Researcher: An aspartate sits among hydrophobic side chains at this site on the target, a polymerase beta nucleotidyltransferase domain-containing protein from Synergistales. The binder is a helical minibinder of 73 residues.

Target sequence: MLSDTSLTFIRSVAEEYGAARVWLFGSCLTGPEGEAKDIDLAVEGLSSKDYHAFWDRLLWADELGGKPVDVIRVEDNGFLVPIILDEGAEIYADREPQKIALHRV

Starting binder sequence: SAFILAYLLFRKLLVRLAKAARARGDHALERAIWDTLTNERAAERKFEEFMRDRGLSPKQAIPEIERLIRQVQ

How do they fit together?

Modeller: The structures are computed, and every effect rests on a structure prediction model's assessment of the interface, with nothing measured. That aspartate is the target's Asp70, which forms a salt bridge with binder Arg11. The binder's first helix runs from target Phe79 and Leu80, past Asp70, Asp40 and Asp38, to Leu59 and Trp60. Its second helix lies against target Trp55, and its third reaches the loop carrying target Gly78 and Phe79.

Researcher: What does V15Y/R16Y do in the first helix?

Modeller: Binder Val15 rests against target Pro68 and Asp70, while binder Arg16 pairs with target Asp38 and also touches Pro68. The predicted effect is strongly negative. Binder Tyr15 reaches target Leu59 and Pro68, but Tyr16 only grazes Pro68. The lost salt bridge and added bulk may both matter. The starting design remains the current lead.

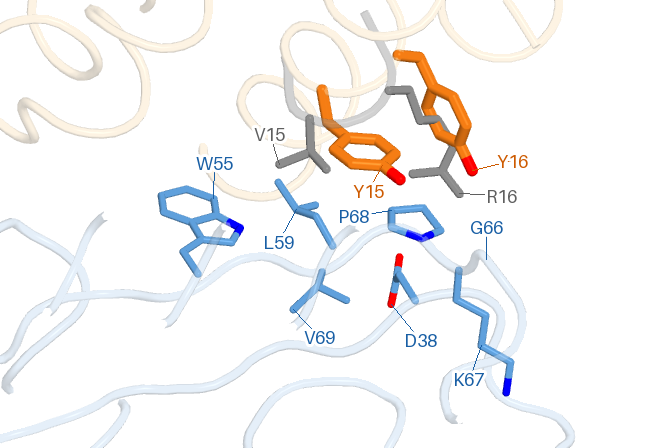
V15Y/R16Y, with old side chains in gray, new ones in orange, and target residues including Asp38, Leu59 and Pro68 in blue. These views use one predicted model apiece and draw its polar contacts as dashes; some don't hold up in repeat predictions, and the text doesn't count them.

Researcher: And two tryptophans, I4W/L37W?

Modeller: Binder Ile4 touches target Phe79 and Ile83, and binder Leu37 lies on target Trp55. Predicted binding is essentially unchanged. Both tryptophans keep those partners, adding contact with target Leu80 and a backbone hydrogen bond to target His52, respectively. Losses elsewhere may offset these gains, and neither replacement is kept.

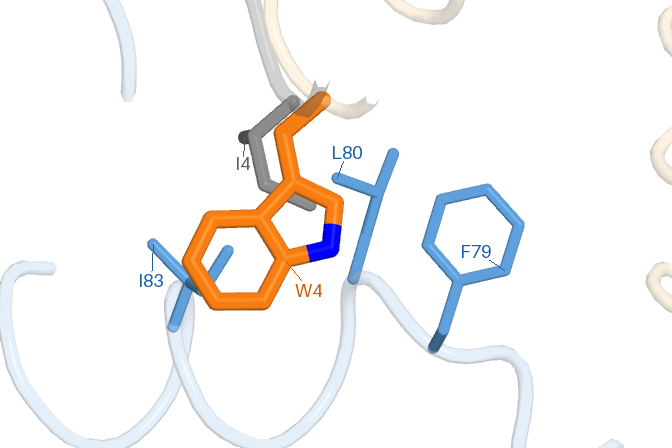
I4W beside target Phe79, Leu80 and Ile83.

Researcher: What about K19L/R41H?

Modeller: Binder Lys19 lies along target Leu59 and Trp60 and hydrogen-bonds to the backbone of Gly66. Binder Arg41 just brushes target Asp76 and Asn77. This variant is computed to be unfavorable. Binder Leu19 retains only target Leu59, and His41 has no stable partner. Leucine's inability to make a side-chain hydrogen bond is a plausible cause, though the two replacements are not separated.

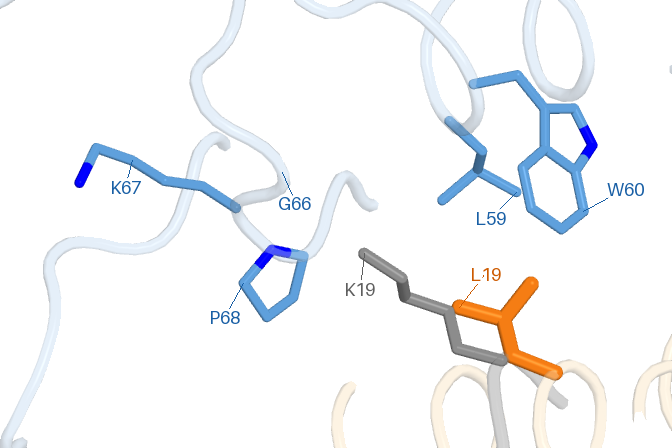
K19L near target Leu59, Trp60 and Gly66.

Researcher: How does Y7G/R11K fare?

Modeller: Binder Tyr7 covers target Phe79 and Leu80, and binder Arg11 touches target Ile72 as well as pairing with Asp70. The pair is predicted to diminish binding greatly. Glycine loses the ring's contacts, and lysine, despite its charge, forms no salt bridge here. Either loss could be responsible, and glycine may also destabilize the helix.

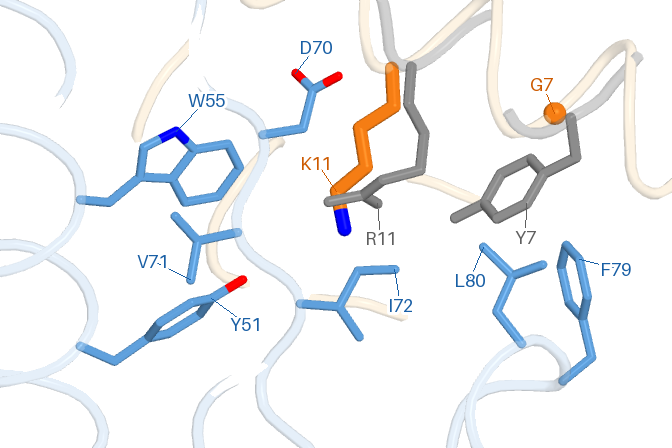
Y7G/R11K with target Asp70, Ile72, Phe79 and Leu80.

Researcher: What happens with F3L/I4A?

Modeller: Binder Phe3 and Ile4 both meet target Phe79, with Ile4 also reaching target Ile83. The predicted effect is positive, making this the current lead. Both smaller side chains still touch Phe79, and no contact is added. They may fit more easily around that ring, but the contacts alone do not explain the gain.

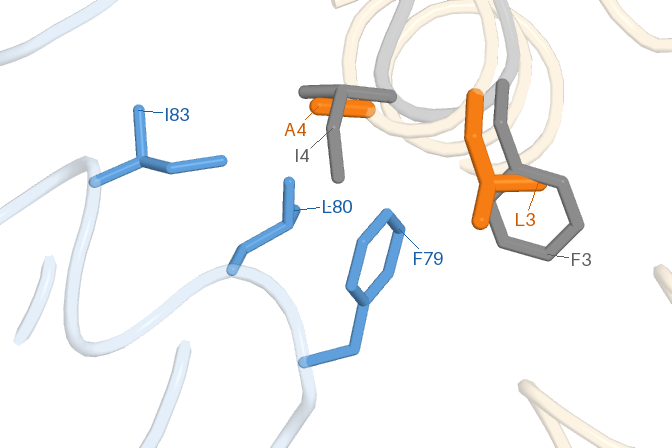
F3L/I4A beside target Phe79, Leu80 and Ile83.

Researcher: On that background, what of L3K/V15Y?

Modeller: Binder Leu3 touches target Phe79, and binder Val15 still sits on target Pro68 and Asp70. By the model, the variant is much less likely to bind. The lysine keeps Phe79, and the tyrosine hydrogen-bonds to target Trp55 and the backbone of Val69. However, binder Arg16 loses target Asp38 and Pro68, suggesting that the large ring displaces its neighbor.

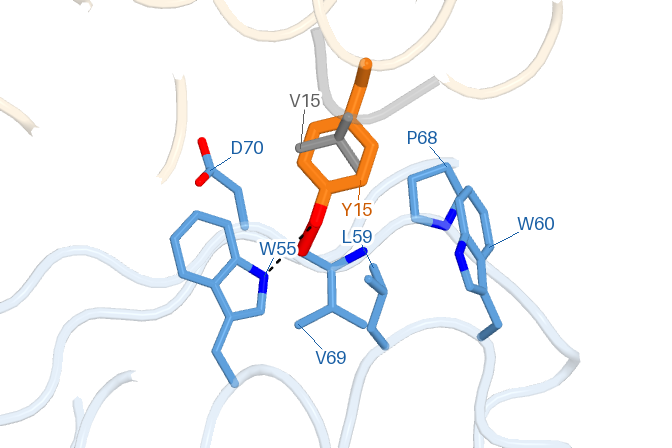
V15Y among target Trp55, Leu59, Pro68, Val69 and Asp70.

Researcher: And A4I/V15I?

Modeller: Binder Ala4 contacts target Phe79, and Val15 has the same partners as before. The computed effect is neutral, so the current lead stays. Binder Ile4 shifts to target Ile83, and binder Ile15 meets target Trp55, Leu59 and Asp70. The extra hydrophobic contact may balance the salt bridge that binder Arg16 again loses.

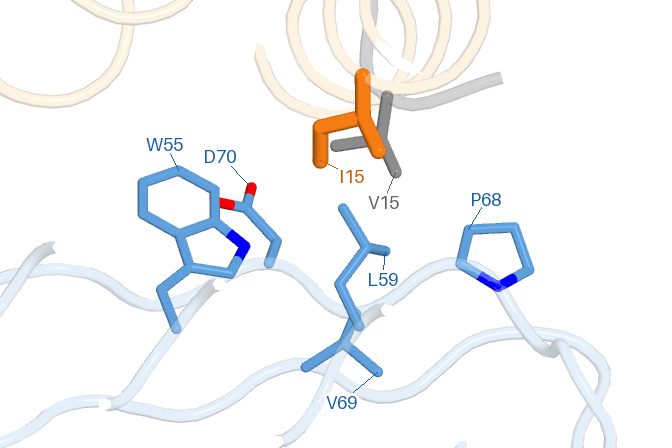
V15I with target Trp55, Leu59 and Asp70.

Researcher: What does A4Q/Y7F change?

Modeller: Binder Ala4 and Tyr7 share target Phe79, and the tyrosine also touches target Leu80. The variant is about as likely to bind, by the model, and is not carried forward. Glutamine hydrogen-bonds to the backbone of Phe79 and touches target Ile83. Phenylalanine keeps both of the tyrosine's partners, so the hydroxyl seems dispensable.

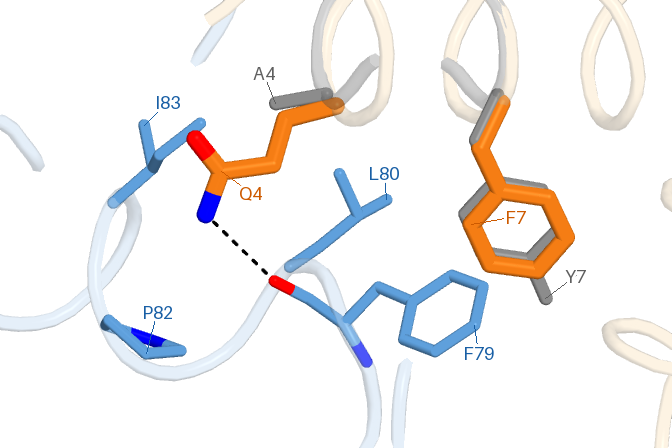
A4Q/Y7F near target Phe79, Leu80 and Ile83.

Researcher: How about V15D/E40N?

Modeller: Binder Val15 adjoins target Pro68 and Asp70, while Glu40, in the binder's third helix, touches target Gly78. This is computed to be highly unfavorable. The asparagine makes only glancing contacts, and binder Asp15 puts a negative charge next to target Asp70. Repulsion there is a likely contributor, and nearby binder residues 16, 19 and 22 all lose contacts.

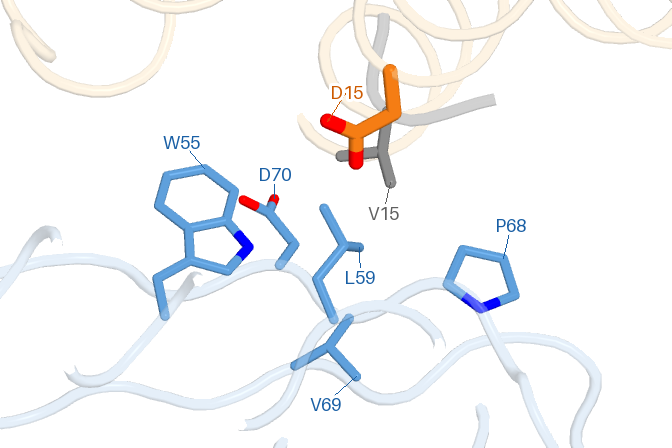
V15D beside target Pro68 and Asp70.

Researcher: What follows from L8V/R11M?

Modeller: Binder Leu8 contacts target Phe25 and Leu80, and binder Arg11 engages target Asp70 and Ile72. The predicted effect is large and negative. Valine keeps only Leu80. Methionine lies against target Trp55 and Ile72 but cannot form a salt bridge, which suggests that hydrophobic contact is a poor substitute here. The shorter valine may share the blame.

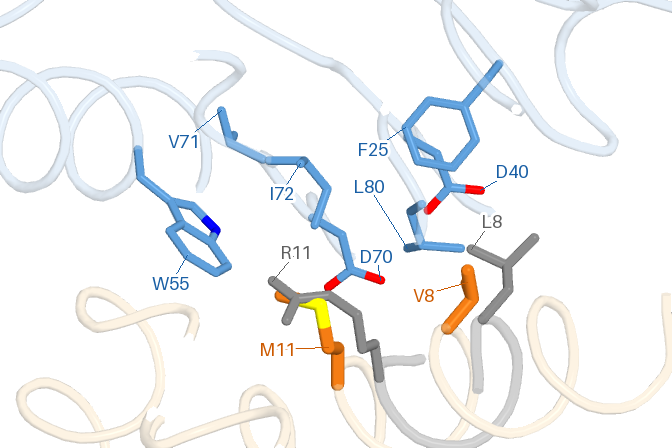
L8V/R11M with target Phe25, Trp55, Asp70, Ile72 and Leu80.

Researcher: And L8I/W34L?

Modeller: Binder Leu8 spans target Phe25 and Leu80, while Trp34, in the binder's second helix, meets target Trp55, Asp56 and Leu59. Together the replacements are predicted to boost binding, and both enter the current lead. Isoleucine keeps the same partners, the new leucine touches only Leu59, and binder Lys19 gains a hydrogen bond to that target residue's backbone. Removing the bulky ring may let this region settle better.

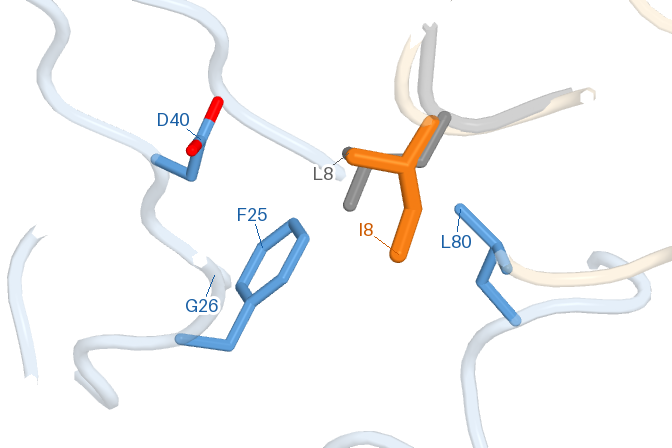
L8I near target Phe25 and Leu80.

Researcher: What is the result of R11Y/K19L?

Modeller: Binder Arg11 holds target Asp70 and Ile72. Binder Lys19 now lies against target Leu59, Trp60 and Pro68, besides making its hydrogen bond. The variant is far less likely to bind, by the model. It cannot be placed reliably on the target, so its contacts are unknown. Removing two positive side chains from an acidic site is a plausible explanation.

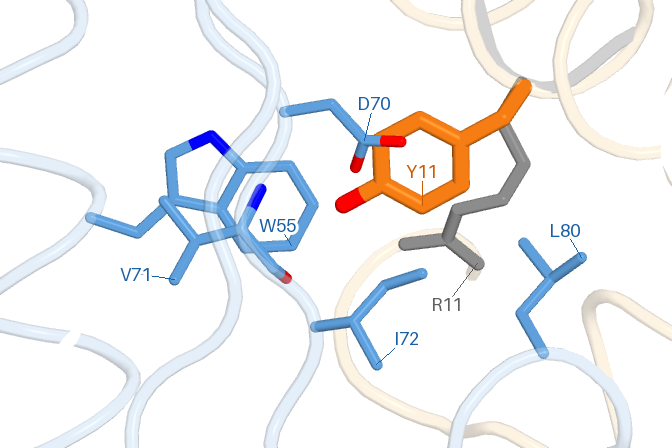
R11Y, superimposed on the current lead's pose, with target Trp55, Asp70 and Ile72.

Researcher: What about K19Y/R41T?

Modeller: Binder Lys19 has those same contacts, and binder Arg41 has no consistent partner. The pair is computed to be very unfavorable. Threonine makes no lasting contact either. Tyrosine touches target Trp60, Lys67 and Pro68 and hydrogen-bonds to the backbone of Lys67, but gives up Leu59. That new bond apparently does not make up for the lysine's.

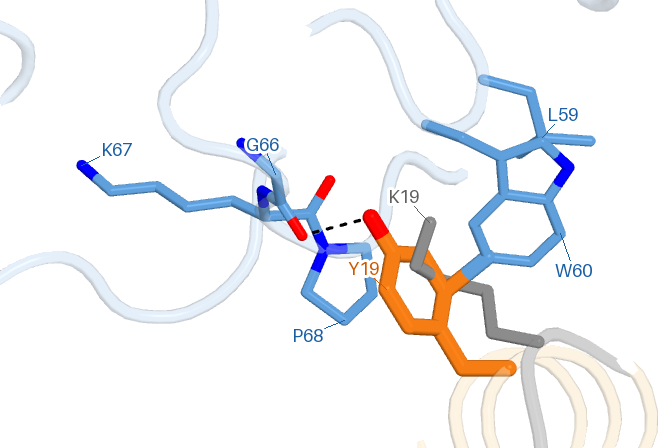
K19Y among target Leu59, Trp60, Lys67 and Pro68.

Researcher: How does the second helix take L37Y/T38M?

Modeller: Binder Leu37 and Thr38 both rest on target Trp55, and the threonine also meets target Tyr51. The change is predicted to diminish binding sharply. Yet tyrosine hydrogen-bonds to target Trp55, Asp70 and the backbone of Val71, while methionine contacts target His52 and Trp55. These contacts do not account for the result.

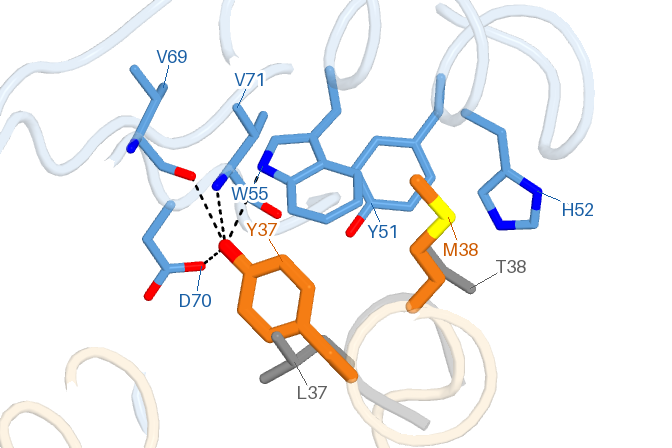
L37Y/T38M with target Tyr51, His52, Trp55, Asp70 and Val71.

Researcher: And A4I/K19H?

Modeller: Binder Ala4 now only skims target Phe79, Leu80 and Ile83, while binder Lys19 engages target Leu59, Trp60 and Pro68. The predicted effect is strongly negative. Isoleucine settles against Leu80 and Ile83, but histidine keeps only Trp60. Since A4I also appears in a neutral variant, losing the lysine's reach and hydrogen bond is the likelier cause.

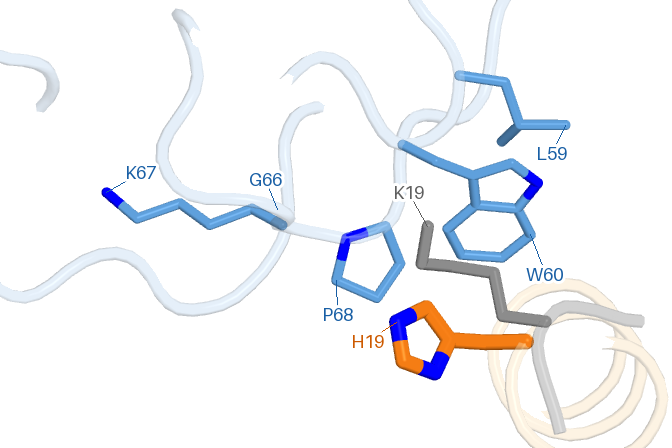
K19H beside target Leu59, Trp60 and Pro68.

Researcher: What do two lysines do, R22K/L37K?

Modeller: Binder Arg22 leans on target Trp60, and binder Leu37 on target Trp55. By the model, binding becomes much less likely. Binder Lys22 has no firm contact, while binder Lys37 keeps Trp55 and forms a salt bridge with target Asp70. Binder Val15 loses target Val69 and Asp70, so the new pairing may come at the expense of existing packing.

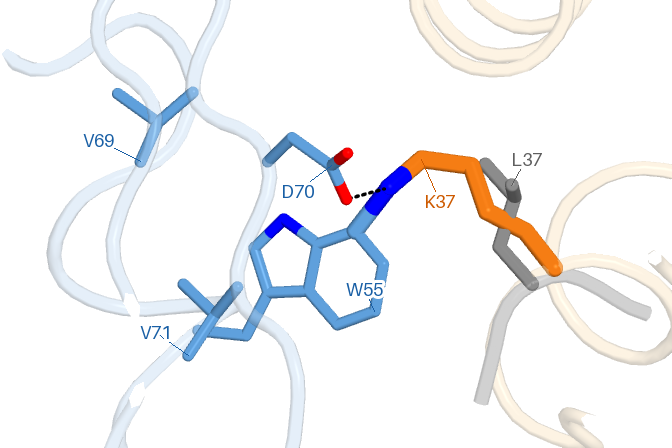
L37K near target Trp55 and Asp70.

Researcher: And L3K/L37D?

Modeller: The binder's Leu3 and Leu37 touch target Phe79 and Trp55, respectively. This variant is computed to be strongly unfavorable. Both contacts persist, and binder Lys12 even gains a salt bridge with target Asp38. The cost may lie in placing charged groups against rings that leucines otherwise cover.

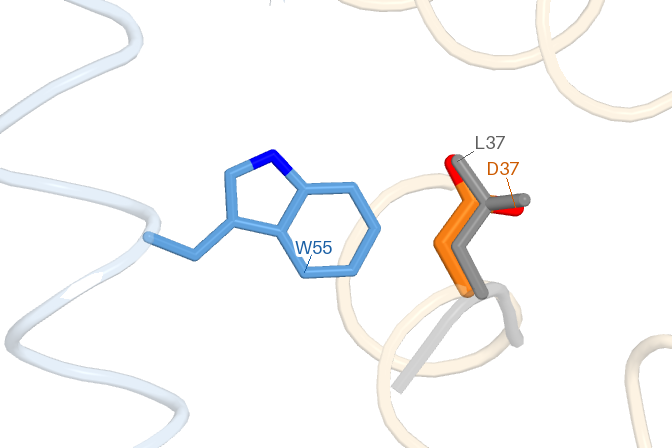
L37D beside target Trp55.

Researcher: What does I8L/K12R do?

Modeller: Binder Ile8 touches target Phe25 and Leu80, and binder Lys12 pairs with target Asp40. The variant is computed to be favorable and becomes the current lead. Arginine forms salt bridges with both target Asp38 and Asp40 and hydrogen-bonds to the backbone of Gly34. The restored leucine meets target Phe25, Leu29 and Asp40, and binder Leu5 gains target Leu29 and Thr30. Arginine's broad charged group probably suits the paired aspartates, although its share is not isolated.

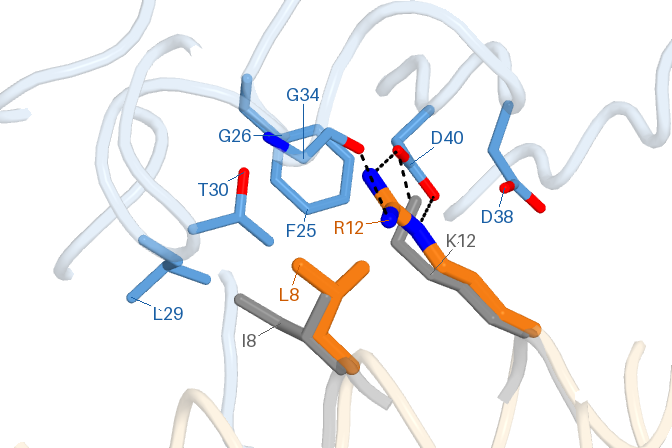
I8L/K12R with target Phe25, Leu29, Gly34, Asp38 and Asp40.

Researcher: How about R12H/K19D?

Modeller: Binder Arg12 has the network just described, and binder Lys19 still engages target Leu59, Trp60 and Pro68. These replacements are predicted to diminish binding greatly. Histidine touches target Asp38 and hydrogen-bonds to Asp40, but the salt bridges vanish, and the new aspartate retains only Trp60. Both changes remove positive charge and reach, which probably suits this surface poorly.

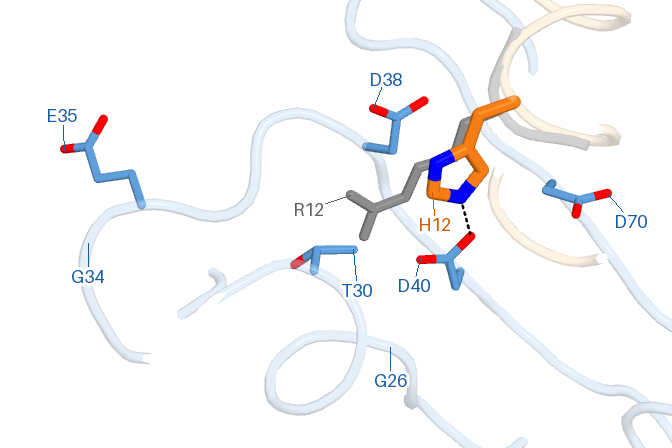
R12H near target Gly34, Asp38 and Asp40.

Researcher: Which design ranks best overall?

Modeller: The one carrying F3L/I4A/K12R/W34L, with position 8 back at leucine. By the model, it is far more likely to bind than the start, and its interface is predicted with confidence.

Final binder sequence: SALALAYLLFRRLLVRLAKAARARGDHALERAILDTLTNERAAERKFEEFMRDRGLSPKQAIPEIERLIRQVQ

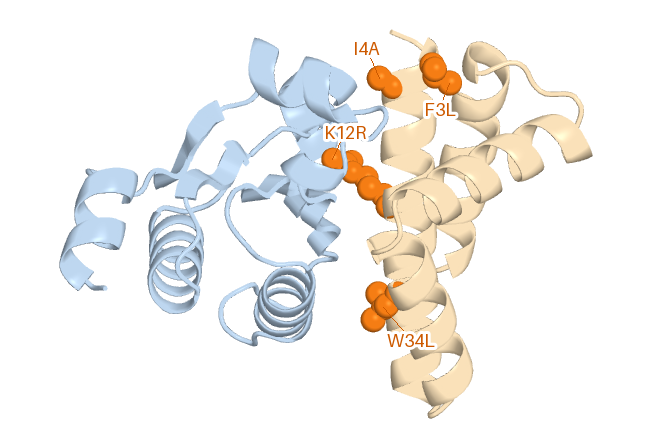
The whole final complex, with the target in pale blue, the binder in pale orange and the side chains of F3L/I4A/K12R/W34L as orange spheres.

Researcher: So what does this target want from a binder?

Modeller: The predictions favor long, positive side chains along the binder's first helix: Arg11 for target Asp70, Arg12 for target Asp38 and Asp40, Arg16 for target Asp38, and Lys19 for the backbone of target Leu59. Around them, they favor hydrophobic packing, with an aromatic ring at binder position 7 against target Phe79 and Leu80, leucine or isoleucine at 8 against target Phe25, valine or isoleucine at 15 beside target Asp70, and leucine at 37 on target Trp55. Modest side chains suffice at binder positions 3, 4 and 34.

The predictions disfavor variants that replace binder Arg11 or Lys19, put tyrosine or aspartate at 15, or bring a charge or tyrosine to 37, even when new hydrogen bonds or salt bridges appear. Because the replacements come in pairs, each preference at a single position remains an inference.